Edits to a minibinder against bacterial adenylyl-sulfate kinase

Target sequence: MPETRISVAQREQLNGHRAFALWLTGLSASGKTTLARMLEAELLERKKRCYVLDGDRVRKGLNADLGFSPPDRAENIRRAGEVAKLMVEAGLIVIGAFITPYISLRSMVRSLFPADSFYEIFLDCPLEICEKRDPNGLYRKAREGSIESFTGISAPYEPPLKPDLRLQTSKKSPKECVDMLLDFVLARCSQS

Starting binder: QRRLSRASRREREELKRAIEEAIEQTGEDPELMRRLRAFLENPEESSDEEAEDIIEELKKDPRNRRILPYFYMFLSYMPKFEERLFLQ

Modelled complex:
């Protein structure tokens, strides 16, 4: 009895849906948090067990000890990926909202999951549009030099080469984008 | 547009130091750790195949998995290594 733990499959059976991770990547102000929260609300209405793992929130608690040096960025994503892995093992649909600017780190996170349990969602919004949005004034501060190593300004963002889903958040409304994302998720959460 | 040359060099050294520290703290399999250290000392002389082998060996033991993100990121700062190295 104690040497056998409850499997993800048993938790999926209990919940009535598959568990997996959705990793939303994109520039600051590309819509990651907005779409993650909208999706969470839609899934909740449909009785899906889900949770948003938000990069900014994680840095204020679990990762409050981390800065923005390359090793700290790697460690931030390592911890976030391991937490997401545990949440999926607990039977949740995990919605990760992390810039994750390097292809290498997104590949590392993907490697923590079975092939059918991780999906890379690219929020495709050109830098100039993200800067115009600038909802928290962060792009302005980065341009003024008040923030160092800001993704898109003084640090790189490497777009996904083969995302599982691409959302053109510069061309489509939040409603349109969340509907596409919801369709993607519902097609994959069924227990056939 | 992005300019990575000078910043990349400093950042690679930071990652190398982070990998060395992680080896000291959590590294298992002394042969693998020696192999990894040798790679870090002379990455320009190493092949994509050696990098792939080290990655796969690090994945085998959960205690070495803590090293993996730093190594992945180190490789991404080396223009020599192909992006396909990170694809499944």
């Amino acid at each position: 009895m104690p040497e056998t733990r409850i499997s993800v499959a048993q938790r999926e059976q209990l919940n009535g849906h598959r568990a997996f991770a959705l990793w939303l990547t994109g520039l600051s102000a590309s819509g990651k948090t907005t779409l993650a929260r909208m999706l969470e609300a839609e899934l909740l209405e449909r009785k899906k067990r889900c949770y948003v793992l938000d990069g900014d929130r994680v840095r204020k608690g679990l990762n409050a000890d981390l800065g923005f040096s390359p090793p700290d960025r790697a460690e931030n994503i390592r911890r976030a990926g391991e937490v997401a892995k545990l949440m999926v093992e607990a039977g949740l649909i995990v919605i990760g909202a992390f810039i994750t600017p390097y292809i290498s780190l997104r590949s590392m996170v993907r490697s923590l999951f079975p092939a059918d349990s991780f999906y890379e969602i690219f929020l495709d919004c050109p830098l100039e549009i993200c800067e115009k949005r600038d909802p928290n004034g962060l792009y302005r501060k980065a341009r003024e030099g008040s923030i160092e190593s800001f993704t898109g300004i003084s640090a790189p963002y490497e777009p996904p080469l083969k995302p599982d889903l691409r959302l053109q958040t510069s061309k489509k409304s939040p409603k349109e984008c969340v509907d596409m994302l919801l369709d993607f998720v519902l097609a994959r959460c069924s227990q056939s | 547009q992005r300019r990575l040359s000078r910043a990349s060099r400093r950042e690679r050294e930071e990652l190398k130091r982070a990998i060395e520290e992680a080896i000291e703290q959590t590294g298992e399999d002394p042969e693998l750790m020696r192999r990894l250290r040798a790679f870090l000392e002379n990455p320009e002389e190493s092949s994509d195949e050696e990098a792939e082998d080290i990655i796969e060996e690090l994945k085998k033991d959960p205690r070495n998995r803590r090293i993996l993100p730093y190594f992945y990121m180190f490789l991404s700062y080396m223009p020599k290594f192909e992006e396909r190295l990170f694809l499944q």

All structures and binding outcomes here were computed predictions, and none was measured in an assay.

Mutant 1. M73L, in binder helix 4, was predicted to be an improvement and became the current lead. Methionine had touched target P70, R73, A74 and Y102; leucine kept P70 and Y102 and added L105. Its compact, branched side chain probably suited this largely nonpolar patch better.

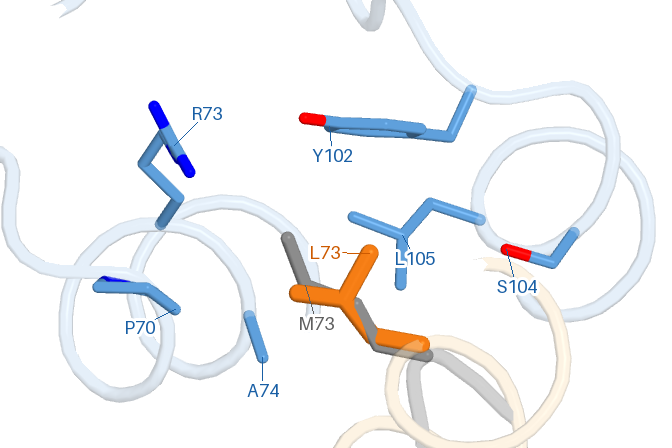
M73L beside target P70, Y102 and L105, with the old side chain gray, the new one orange and target residues blue. Dashes in these pictures mark polar contacts in a single prediction; the discussion ignores those that don't recur across predictions.

Mutant 2. E11D in helix 1 and Y77K in helix 4 were evaluated together, and the prediction was unfavorable. Binder E11 had touched target P70 and formed a salt bridge with R73, while binder Y77 had hydrogen-bonded to that arginine and rested against Y102. Lysine might have been repelled by the arginine, but the mutant could not be placed reliably.

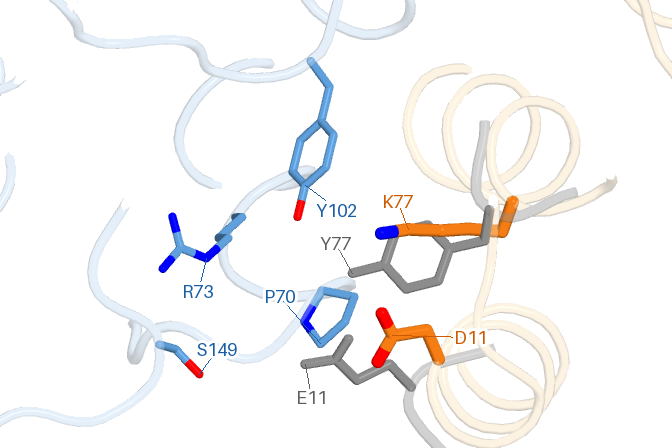
Y77K and E11D with target P70, R73 and Y102.

Mutant 3. Modelling placed R65F, P69Y and Y77L, all in helix 4, far below the current lead. No dependable binding geometry emerged. Phenylalanine could not preserve binder R65's salt bridge to target E82, tyrosine may have crowded P69's site against target R78 and M108, and leucine lacked Y77's hydrogen-bonding hydroxyl. These effects could not be separated.

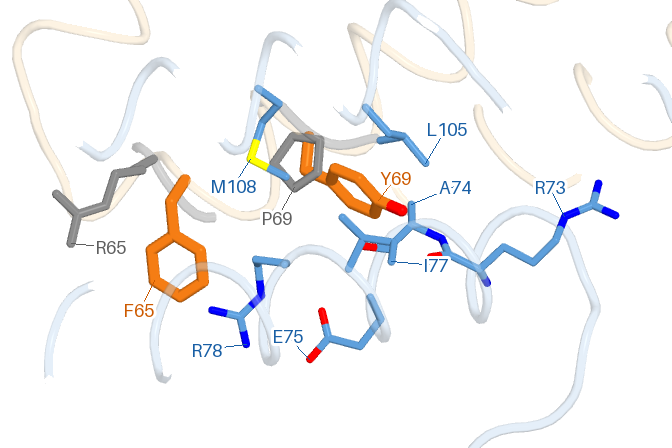
P69Y and R65F, laid onto the earlier design's pose, with target A74, R78 and M108.

Mutant 4. E14S and A18R in helix 1, with Y72K in helix 4, were expected to be a large setback. Binder E14 and A18 had flanked target P71, and Y72 had covered target S104 and M108. Adding charge at two packing sites was a possible cause, although the resulting pose was too uncertain to tell.

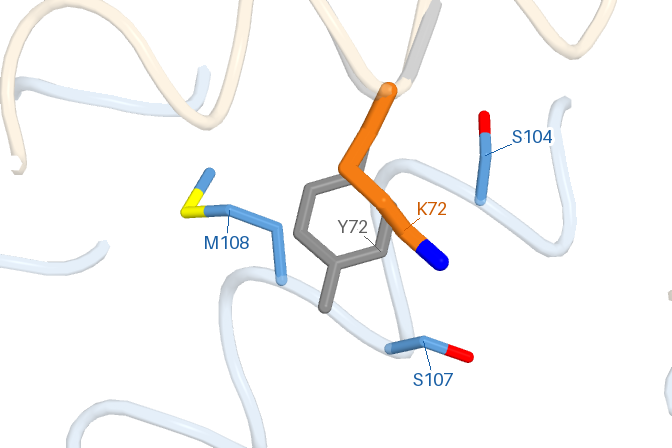
Y72K, laid onto the earlier design's pose, with target S104, S107 and M108.

Mutant 5. For E11D with P69A, the computed call was favorable, and both edits were carried forward. Binder D11 still touched target P70 but lost the salt bridge to R73, and A69 kept target R78 but not M108. Binder Y70 also lost its hydrogen bond to target E75. The contacts did not readily explain the gain, though alanine may have favored a more regular helix. Tolerance of D11 here made Y77K the likelier liability in mutant 2.

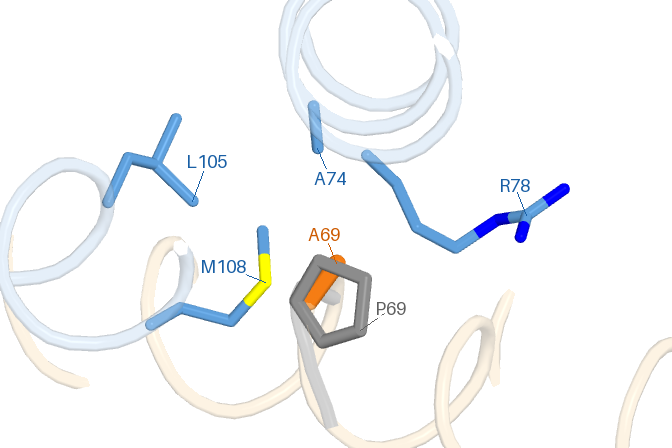
P69A with target A74, R78 and M108.

Mutant 6. The prediction put D11L with Y77M below the current lead. Binder L11 touched target P70 as aspartate had, while M77 met P70 in place of Y102. Binder L73 also lost target L105, suggesting that the nonpolar patch was less well filled.

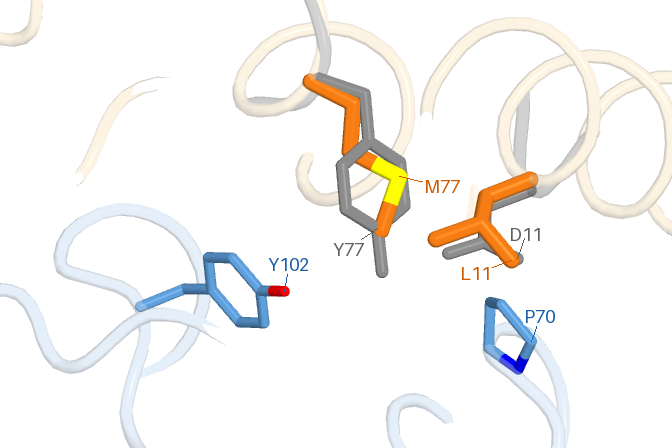
Y77M and D11L with target P70 and Y102.

Mutant 7. Y70K with Y77R, both in helix 4, was modelled as a large setback. Binder K70 traded the ring's contacts with target P71 and A74 for a salt bridge to E75. R77 retained target Y102, but binder L68 lost target M108. An exposed ion pair was probably poor compensation for nonpolar packing, though neither edit was tested alone.

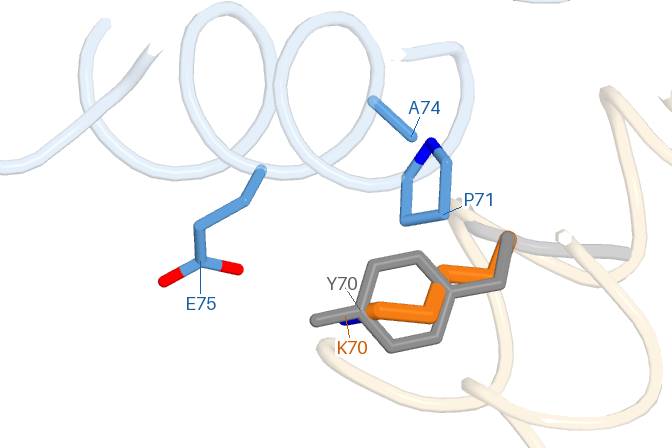
Y70K with target P71, A74 and E75.

Mutant 8. R66F, in helix 4, was evaluated alone, and the prediction was strongly unfavorable. The arginine had lain against target E75 and R78. The binder now adopted a different pose, with F66 on target L44, suggesting that a long polar side chain suited the original charged surface better than a ring.

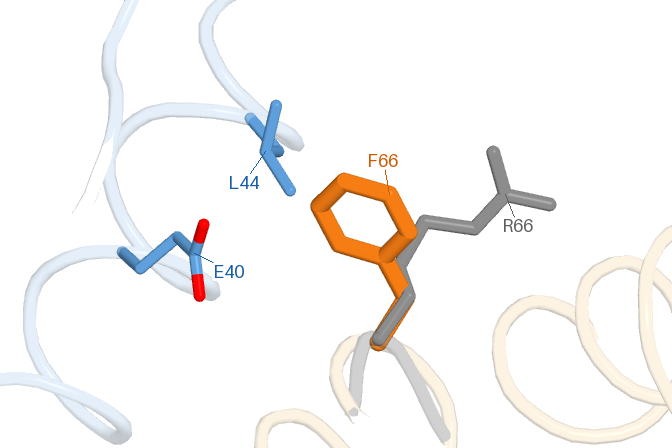
R66F with target E40 and L44, the old binder laid onto the new pose.

Mutant 9. Modelling placed Y70F with Y72M above the current lead, which this mutant replaced. Binder F70 kept target P71 and A74, shedding a hydroxyl that no longer had a steady partner. M72 preserved the backbone hydrogen bond to target S104 and the packing on S104 and M108, and added S107. Binder K59, in helix 3, also reached target S111. Flexible methionine may have fitted this helical surface more closely, but either edit could have supplied the gain.

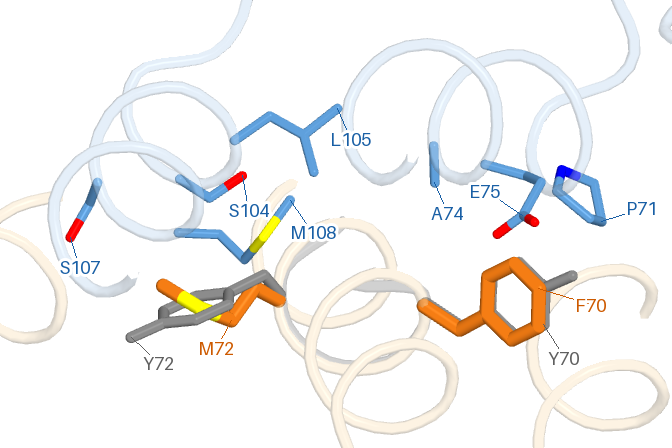
Y72M and Y70F with target P71, A74, S104, S107 and M108.

Mutant 10. L36I with A38R, in binder helix 2, was predicted to be a wash and was not retained. Neither position touched the target consistently before or after, which probably explained the neutral result.

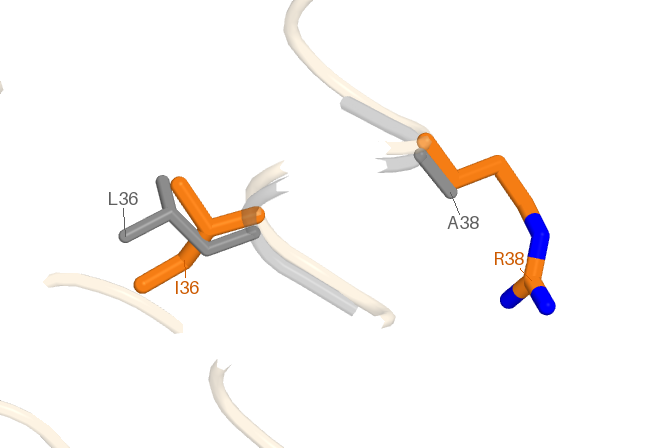
L36I and A38R, with no target residue close enough to be drawn.

Mutant 11. For M72S, the computed call was unfavorable. Serine kept the backbone hydrogen bond and contact with target S104 but no longer reached S107 or M108. This single edit suggested that position 72 needed enough nonpolar length to span that surface.

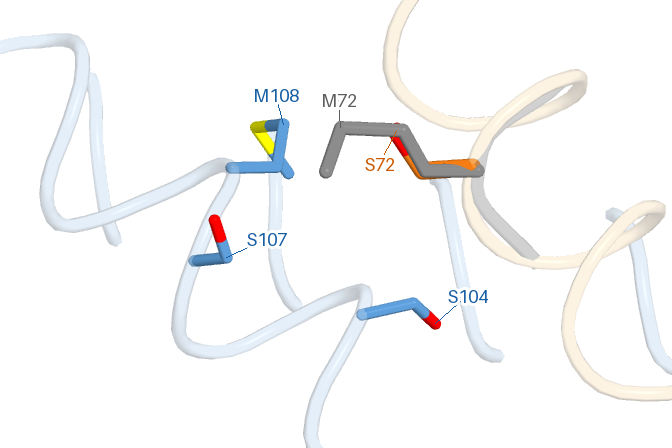
M72S with target S104, S107 and M108.

Mutant 12. The prediction put F86Y, in the binder's C-terminal loop, below the current lead. Phenylalanine had touched target I103 and S104, with a backbone hydrogen bond to S107. Tyrosine kept only I103 of these and picked up L161, which binder L87 lost. Accommodating the hydroxyl probably shifted the loop.

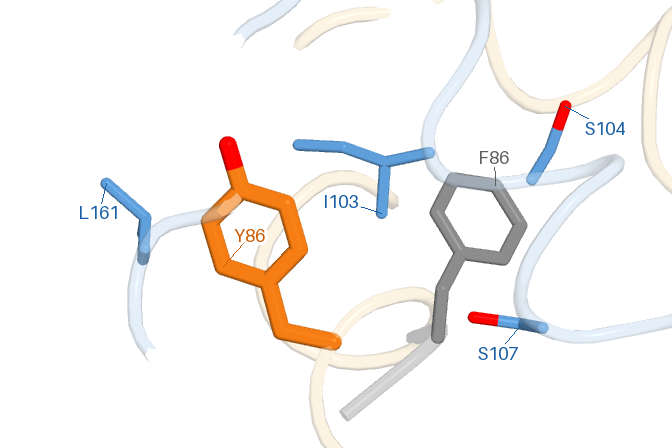
F86Y with target I103, S104, S107 and L161.

Mutant 13. S76E in helix 4, with M78V and E83K in the following loop, was expected to be an improvement, and all three were adopted. Binder S76 had hydrogen-bonded to target S104; E76 also bonded to its backbone and packed against S104 and Y102, though binder Y77 lost Y102. Binder K83 kept target I103 and exchanged L161 for a salt bridge to E158, perhaps offsetting E76's proximity to that acid. Position 78 made no lasting contact in either form. The added polar bonds plausibly helped, but no edit was isolated.

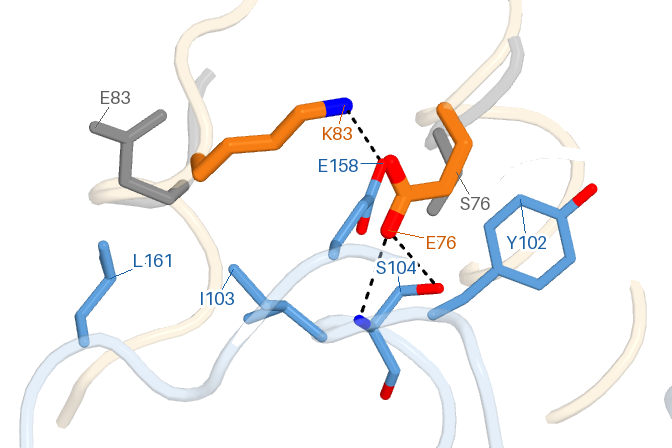
S76E and E83K with target Y102, I103, S104 and E158.

Mutant 14. E76R was evaluated next, and the prediction was unfavorable. Arginine formed a salt bridge to target E158 but gave up both hydrogen bonds to S104. Binder K83 lost its own bridge to E158, and F86 its backbone bond to target S107. The hydrogen-bond network apparently mattered more than relieving the like-charge pairing.

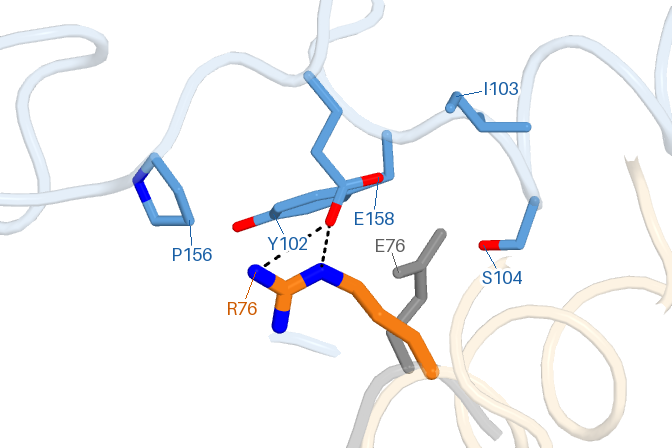
E76R with target Y102, S104 and E158.

Mutant 15. Modelling placed R65E with A69H far below the current lead, with no trustworthy pose. Binder R65 had paired with target E82 and touched L112, so glutamate risked repulsion from E82. Histidine may have been too bulky where A69 had come to sit against target R78 and M108. Either could have been responsible.

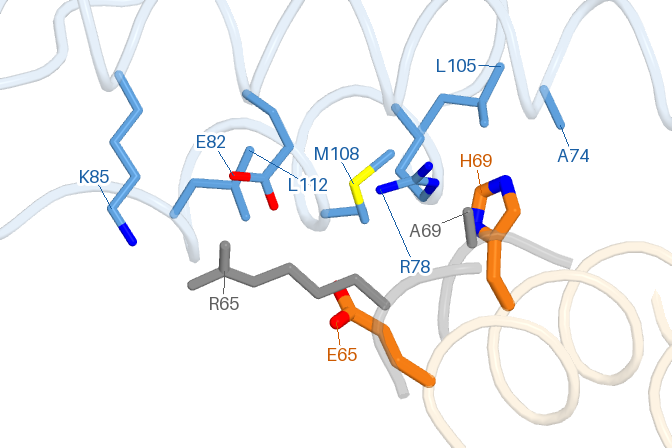
A69H and R65E with target R78, E82, M108 and L112.

Mutant 13 was the best design overall, carrying E11D, P69A, Y70F, Y72M, M73L, S76E, M78V and E83K. It was predicted to bind far better than the starting binder, with a confidently modelled interface.

Final binder: QRRLSRASRRDREELKRAIEEAIEQTGEDPELMRRLRAFLENPEESSDEEAEDIIEELKKDPRNRRILAFFMLFLEYVPKFEKRLFLQ

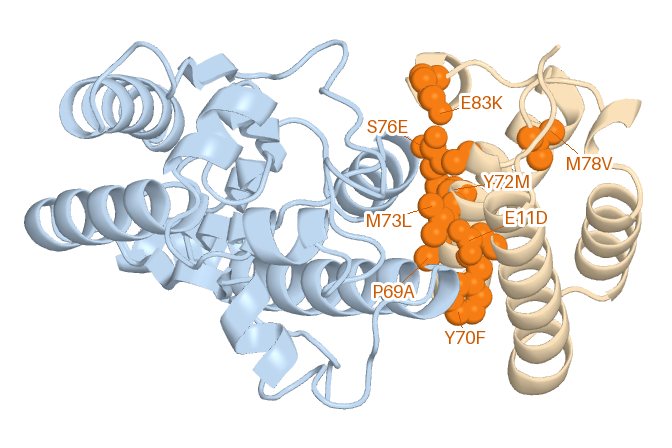
The final complex, with the target pale blue, the binder pale orange and side chains that differ from the start as orange spheres.

The predictions favored an interface carried by binder helix 4, with helix 1 resting on target P70 and P71. Its nonpolar center used a small residue at binder position 69, phenylalanine at 70 against target P71 and A74, methionine at 72 across S104, S107 and M108, and leucine at 73 among P70, Y102 and L105. Around it, the models favored binder R65 paired with target E82, R66 beside target R78, E76 bonded to target S104, K83 paired with target E158, and F86 against target I103.

Single edits argued against phenylalanine at binder position 66, serine at 72, arginine at 76 and tyrosine at 86. Combined edits suggested, less firmly, avoiding bulk at 69, lysine at 70 or 72, and replacement of R65 or Y77. New salt bridges did not improve predicted binding when they displaced nonpolar packing or an existing hydrogen-bond network.